The target is a VOC domain-containing protein from a Chloroflexota bacterium.

Target sequence: MINSIGGIIIWTEKGSFTKMVEFYSQILDLKIHSQRDDFVVFSWKDMRLSLGVHSELYKKNHDPLRIMVNFLTEDIELAFQTLSLRGVEFVRIPMREHWGGWVSTFKDPDGNFLQLLQLEN

Starting minibinder: MSEKEKKEILRKLIKELFSIIFQIYQRLQARGGNNSELIEEIRKFHNYYYRRYKEAKSKGDSEELEKLLEEFLESLEKLQKKVEEAEKQ

Backbone model:
């Protein structure tokens, strides 16, 4: 059966690929593990996040609430301030959730919603 | 005071300085106009101290956090004066 989630692929259109790679690598400071003309992998320990060109994608995400990648942070307020200064568009400031953690929501260049997640202290 | 408690106090003080930078940034953004060069300087200032902070925080003792706080305070006071002068013009 299924043991775990091995990774996530974010597909984008060809014209947006460079801008998407720059956002994840330079704005979010994610370390590139491998890179090809139309496919980039960011990795850490047990998870891969990939960006890839998909020939059937031509527009931005118009239904961004369906799936959101959560990025763990040890300090959501500082992360929010840092990303805001770097020009990231936030749709939700850091707020405490009913289960005790903190969440903030922002956009990538394609309009996908992404979240900062700080677990309980 | 324990070393652990000292590190936590230093981290809180440094985070307050980052909040001051963010407030300056928000104020200049609300003004609009010809602040683009100063806003970029503030971004570079923030990025520099953010990277210094991540490095200092990862070390076992509080010595680097103390050095960072002192440098950050002095540099931030100079930045605040520069921003105040720019806002008068």
């Amino acid at each position: 059966m299924i043991n775990s989630i091995g990774g996530i692929i974010i597909w984008t259109e060809k014209g947006s690929f460079t801008k998407m790679v720059e956002f994840y690598s330079q704005i979010l400071d994610l370390k590139i593990h491998s890179q090809r003309d139309d496919f980039v992998v960011f990795s850490w320990k047990d998870m891969r996040l990939s960006l890839g060109v998909h020939s059937e994608l031509y527009k931005k995400n118009h239904d961004p609430l369906r799936i959101m990648v959560n990025f763990l942070t040890e300090d959501i307020e500082l992360a929010f301030q840092t990303l805001s200064l770097r020009g990231v568009e936030f749709v939700r400031i850091p707020m405490r959730e009913h289960w005790g953690g903190w969440v903030s929501t922002f956009k990538d260049p394609d309009g996908n919603f992404l979240q900062l997640l700080q677990l309980e202290n | 005071m324990s070393e652990k408690e000292k590190k936590e106090i230093l981290r809180k003080l440094i985070k307050e300085l980052f909040s001051i930078i963010f407030q300056i940034y928000q104020r200049l953004q609300a003004r609009g106009g010809n602040n683009s060069e100063l806003i970029e300087e503030i971004r570079k200032f923030h990025n520099y101290y953010y990277r210094r902070y991540k490095e200092a925080k990862s070390k076992g003792d509080s010595e680097e956090l103390e050095k960072l706080l002192e440098e950050f305070l002095e540099s931030l006071e100079k930045l605040q004066k520069k921003v105040e002068e720019a806002e008068k013009q």

All structures and binding outcomes here are computed predictions, and none has been measured in an assay.

Once K15R, S19Y, Y25W and H46G are introduced, the predicted interaction with the target weakens. On the binder's first helix, Arg15 keeps the salt bridge to target Asp75, but Tyr19 gives up serine's hydrogen bond to target Gln81. Trp25 lies against target Ser84 and Leu85 without tyrosine's bond to the Ser84 backbone. On the second helix, Gly46 leaves target Thr82 and Leu85 largely without the cover histidine gave them. Any of these losses could contribute.

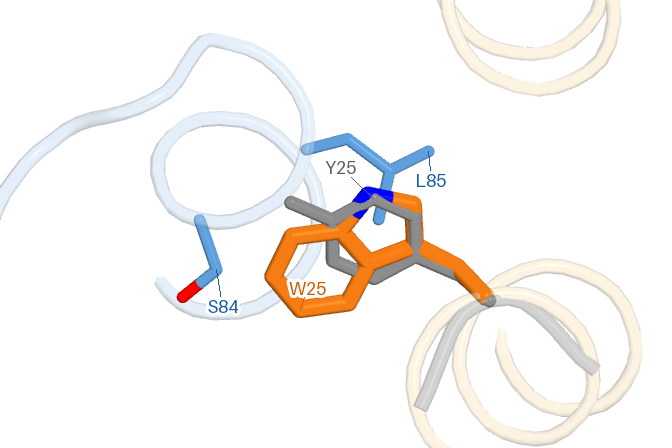
Y25W beside target Ser84 and Leu85, with the old side chain gray, the new one orange and target residues blue. The close-ups each come from a single predicted structure, whose polar contacts are dashed; some don't hold up in repeat predictions, and the text doesn't count them.

In silico, the affinity of the K15E, Y53F variant declines steeply relative to the running best. Binder Glu15 puts a negative charge beside target Asp75, where lysine made a salt bridge, and repulsion is the likely problem. Binder Phe53 still rests on target Leu78, as tyrosine did. The binder also loses Ser19's bond to Gln81 and Lys57's salt bridge to target Glu74.

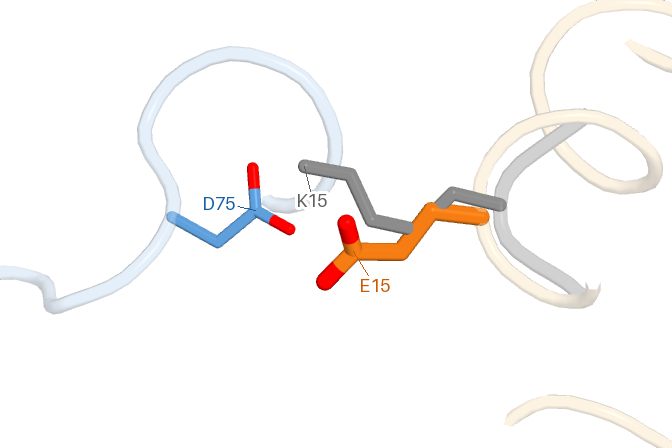
K15E beside target Asp75.

With K15H and I42A, the modelled affinity is lower than that of the running best. Binder His15, shorter than lysine and mostly uncharged, abandons target Asp75 for Leu78, while Ala42 loses isoleucine's glancing contact with target Leu85. The missing salt bridge plausibly costs more, though the changes are not separated.

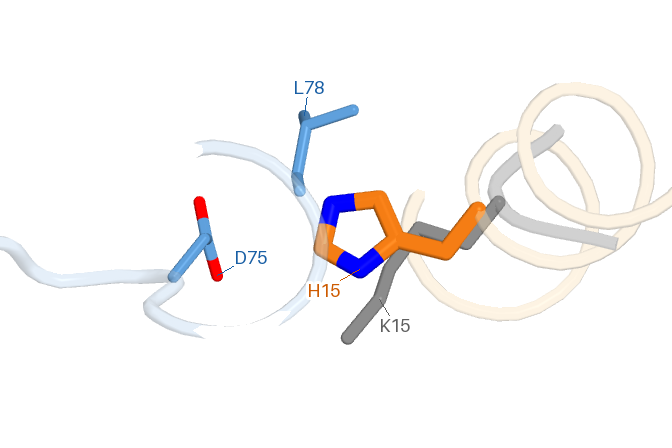
K15H with target Asp75 and Leu78.

Introduced into the running best, F22W, Y25E, R43V and Y53I produce a large loss in predicted binding. The variant cannot be placed reliably, so only the old contacts guide us. Binder Phe22 sat among target Phe80, Gln81, Ser84 and Leu85, with binder Tyr25 and Arg43 also on Leu85 and Tyr53 on Leu78. Tryptophan may crowd that site, and glutamate is a poor partner for leucine.

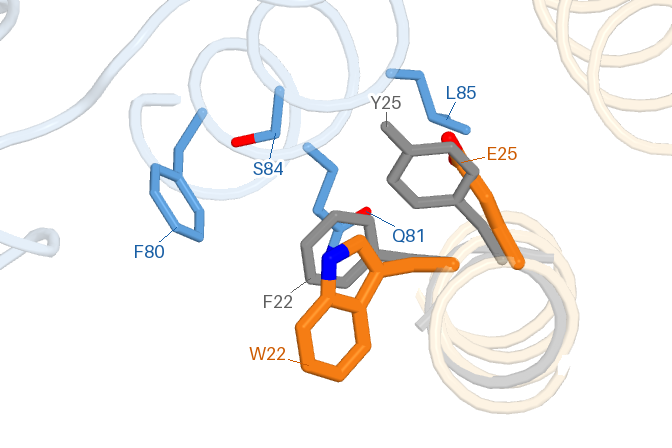
F22W and Y25E laid onto the earlier pose, with target Phe80, Gln81, Ser84 and Leu85.

When Y25F and Y50L go in, the computed interaction strengthens, and both changes are carried forward. Binder Phe25 loses the hydrogen bond to the target's Ser84 backbone but packs against Ser84 and Leu85. Binder Leu50 stays on target Leu78, though it lets go of Thr82, and the Lys57 salt bridge disappears. Since contacts are mostly lost, they do not explain the gain. Perhaps fully nonpolar side chains suit these leucines better, with no hydroxyl to strip of water.

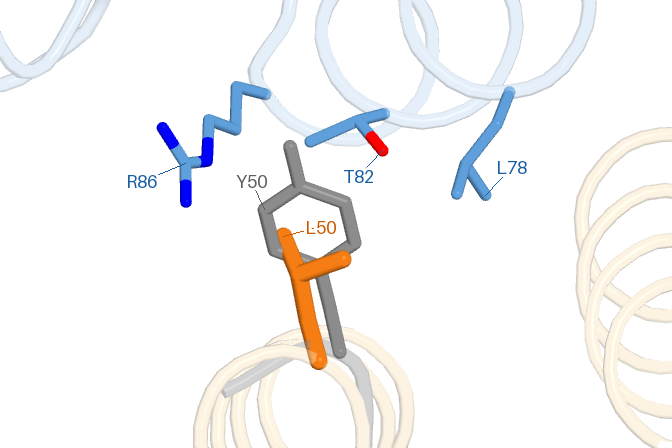
Y50L with target Leu78, Thr82 and Arg86.

The next step, Q26V with D61T, leaves the computed affinity about on par with the running best, and is not kept. Neither binder position, one in the first helix and one in a loop, contacts the target consistently before or after.

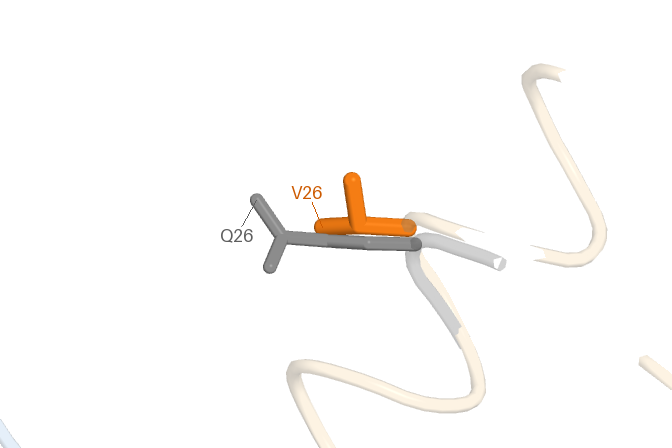
Q26V, with no target residue near enough to draw.

For I42Y with L50A, the predicted affinity is far lower than that of the running best. Binder Tyr42 only grazes target Leu85, as isoleucine did. Ala50 still reaches target Leu78, but with much less nonpolar surface to offer. Target Gln81 gains packing and a hydrogen bond from binder His46 while losing its bond to Ser19, an exchange that apparently does not compensate.

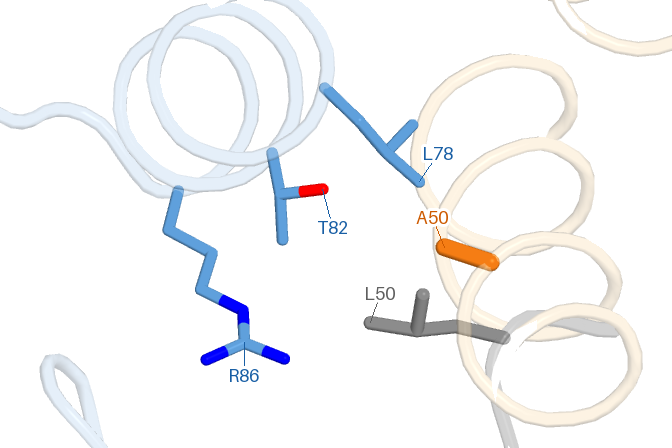
L50A with target Leu78, Thr82 and Arg86.

Together, K15R, F18W, F22H and F25L produce a severe loss in modelled binding, with no trustworthy arrangement of the complex. Binder Phe18 had rested on target Leu78, and this step reshapes it along with both other phenylalanines on that face of the helix. A bulkier ring at 18 or a polar one at 22 could spoil the fit, but no single change can be blamed.

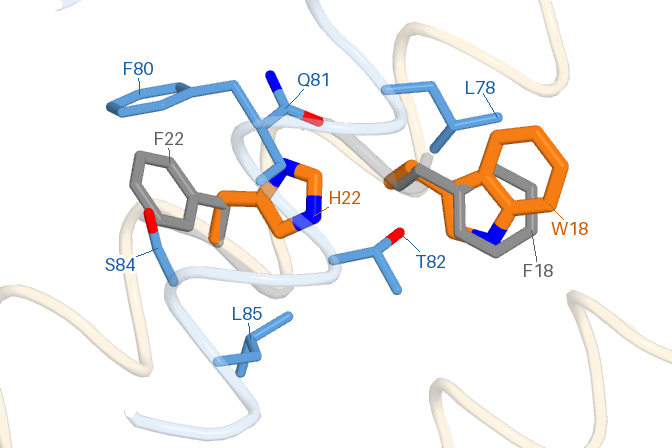
F22H and F18W laid onto the earlier pose, with target Leu78, Phe80, Gln81, Ser84 and Leu85.

Once K15Y, F18Y, S19Y and F25H are introduced, the predicted interaction weakens drastically, and the binder's position is again uncertain. Tyrosine cannot replace binder Lys15's charge opposite target Asp75, and the changes at 18 and 25 bring polar groups to positions that faced target leucines.

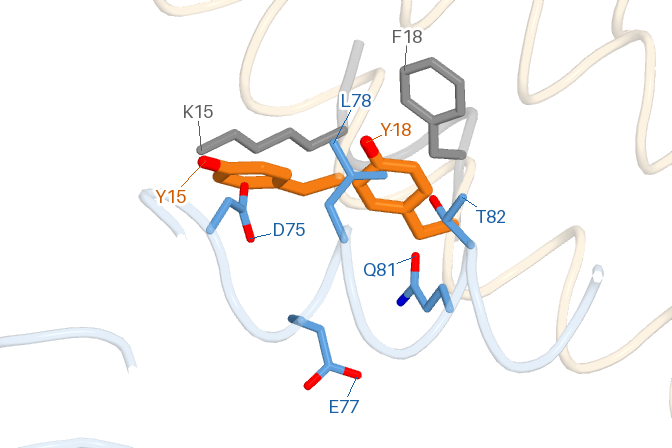
F18Y and K15Y laid onto the earlier pose, with target Asp75, Leu78 and Gln81.

In silico, the S19Q, F22T variant's affinity falls far below the running best. No dependable binding mode emerges. Threonine is probably too small to replace binder Phe22 between target Phe80 and Leu85, and glutamine may be too long to repeat Ser19's bond to target Gln81.

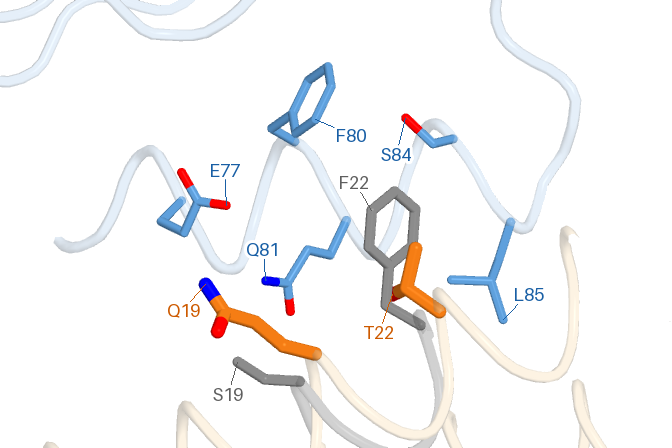
F22T and S19Q with target Phe80, Gln81, Ser84 and Leu85.

With R43V and L50A, the expected affinity is much lower than that of the running best. Binder Val43 still touches target Leu85 but cannot donate arginine's hydrogen bond to its backbone, and Ala50 now falls short of target Leu78. Both alanine variants at 50 fare badly, which suggests a need for bulk there, although each carries another change.

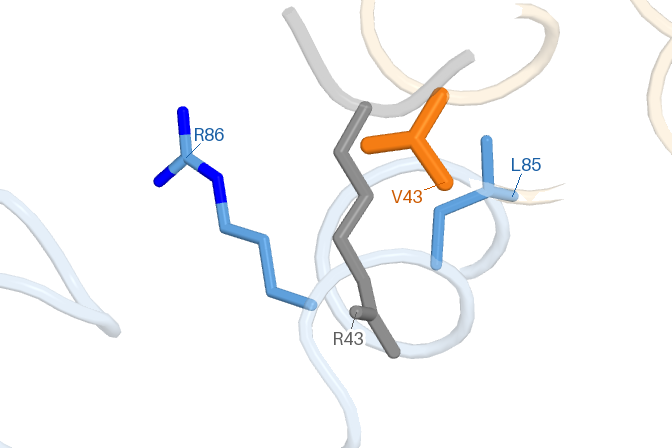
R43V with target Leu85 and Arg86.

Introduced into the running best, F18I, S19Y, H46Y and N47D produce a loss in predicted binding. The binder's second helix gains contacts: Tyr46 keeps histidine's packing and adds hydrogen bonds to target Thr82, and Asp47 turns a hydrogen bond with target Arg86 into a salt bridge. But binder Ile18 merely brushes target Leu78 and Gln81, Tyr53 leaves Leu78, and Tyr19 leans on Gln81 without serine's bond. Uncovering Leu78 may outweigh the gains.

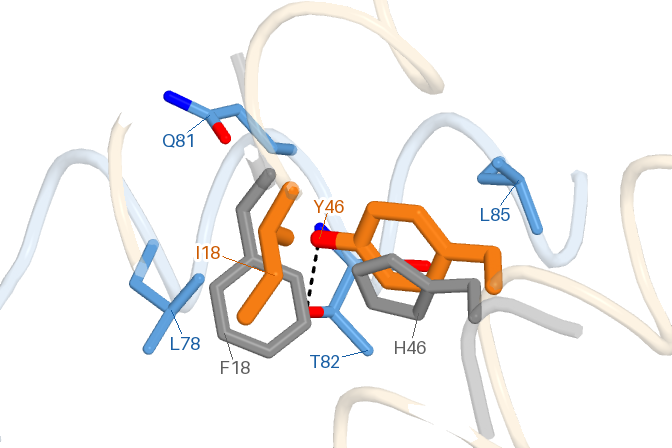
H46Y and F18I with target Leu78, Gln81, Thr82 and Leu85.

When F18L and F22V go in, the computed interaction weakens sharply, and the binder finds no convincing position. Both replacements are nonpolar, so greasiness alone seems insufficient. The broad rings may be needed to reach target Leu78 and span the surface from Phe80 to Leu85.

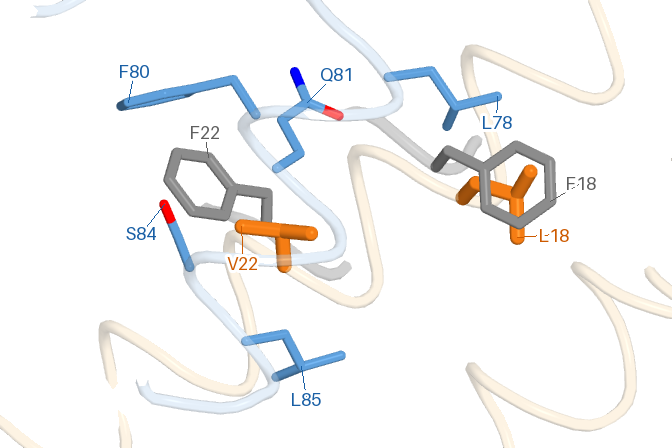
F22V and F18L with target Leu78, Phe80, Gln81, Ser84 and Leu85.

The modelled affinity of the I21V, F22N variant declines heavily relative to the running best. Binder Asn22 retains only Gln81 of phenylalanine's target partners, Val21 loses isoleucine's faint contact with target Leu85, and Ser19's hydrogen bond goes too. Because the change at 21 is mild and peripheral, the missing ring is the likelier cause.

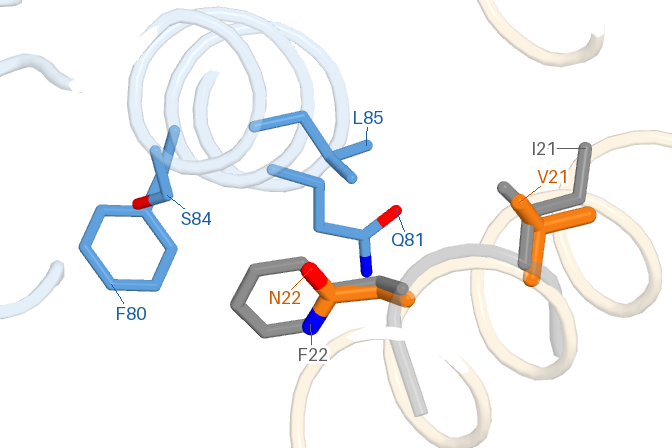
F22N and I21V with target Phe80, Gln81, Ser84 and Leu85.

With H46F, N47E, E55A and S58H, the predicted affinity is higher than that of the running best, and all four changes are kept. Binder Phe46 covers target Thr82 and Leu85, as histidine did, and extends to Gln81. Binder Glu47 replaces asparagine's hydrogen bond to target Arg86 with a salt bridge. Positions 55 and 58 make no lasting target contact before or after. The nonpolar ring and the charge pair are thus the probable contributors, though neither is tested alone.

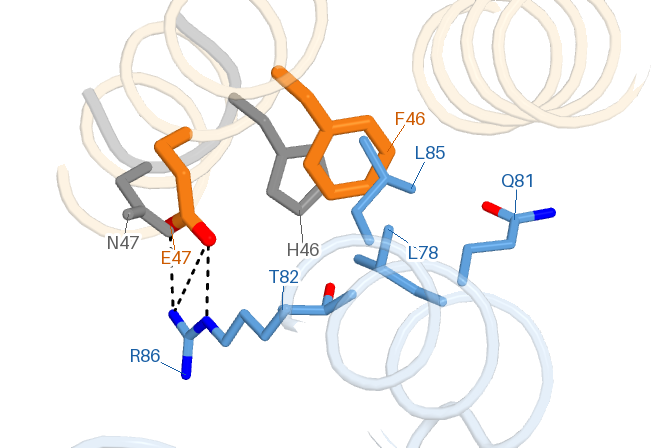
H46F and N47E with target Gln81, Thr82, Leu85 and Arg86.

Combining R43Y, F46L, L50P and Y53F produces a large loss in computed binding and leaves the complex poorly defined. The original residues, all on the binder's second helix, covered the target from Leu78 to Leu85. Proline likely distorts that helix, while losing Arg43 and the ring at 46 could add to the damage.

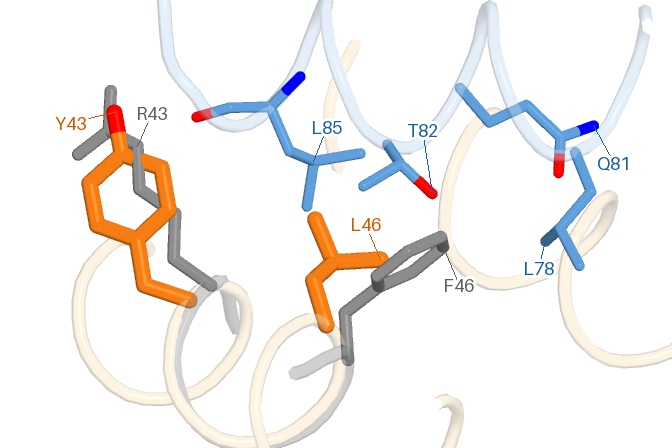
F46L and R43Y laid onto the earlier pose, with target Gln81, Thr82 and Leu85.

Once F22S and F25K are introduced, the predicted interaction weakens greatly. Binder Ser22 only skims target Gln81 and Leu85, and Lys25 stays on Leu85 but brings a charge to a nonpolar spot. The hydrogen bonds from binder Ser19 and Arg43 vanish as well, as though the rings had held their neighbours in register.

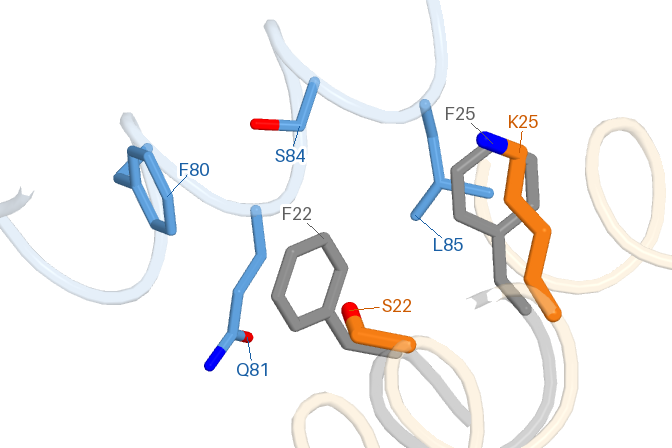
F22S and F25K with target Phe80, Gln81, Ser84 and Leu85.

The best design overall carries Y25F, H46F, N47E, Y50L, E55A and S58H. It is predicted to bind far better than the starting design, through a confidently modelled interface.

Final sequence: MSEKEKKEILRKLIKELFSIIFQIFQRLQARGGNNSELIEEIRKFFEYYLRRYKAAKHKGDSEELEKLLEEFLESLEKLQKKVEEAEKQ

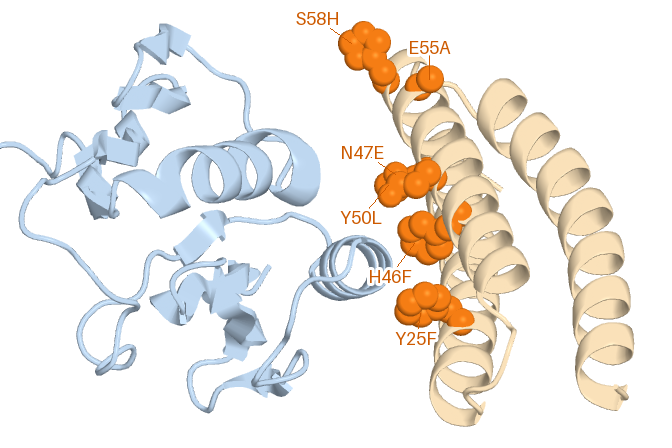
The final complex, with the target pale blue, the binder pale orange and side chains that differ from the start as orange spheres.

The predictions favor a binder that wraps the target's helix from Leu78 to Arg86 in large nonpolar side chains. Binder Phe22 appears central, meeting target Phe80, Gln81, Ser84 and Leu85, and every variant replacing it fares far worse, albeit always alongside other changes. Binder Phe25 and Phe46 close over Leu85, while Phe18, Leu50 and Tyr53 cover Leu78, with Phe46 and Leu50 also reaching Thr82.

Around that core, the models prefer matched polar partners: binder Lys15 opposite target Asp75, Glu47 opposite Arg86, a small Ser19 bonding to Gln81, and Arg43 bonding to the Leu85 backbone. The bonds made by the starting binder's Tyr25 and Lys57 seem dispensable. The predictions argue against a negative charge at binder position 15, replacing the rings at 18 and 22, a charge at 25, and alanine or proline at 50.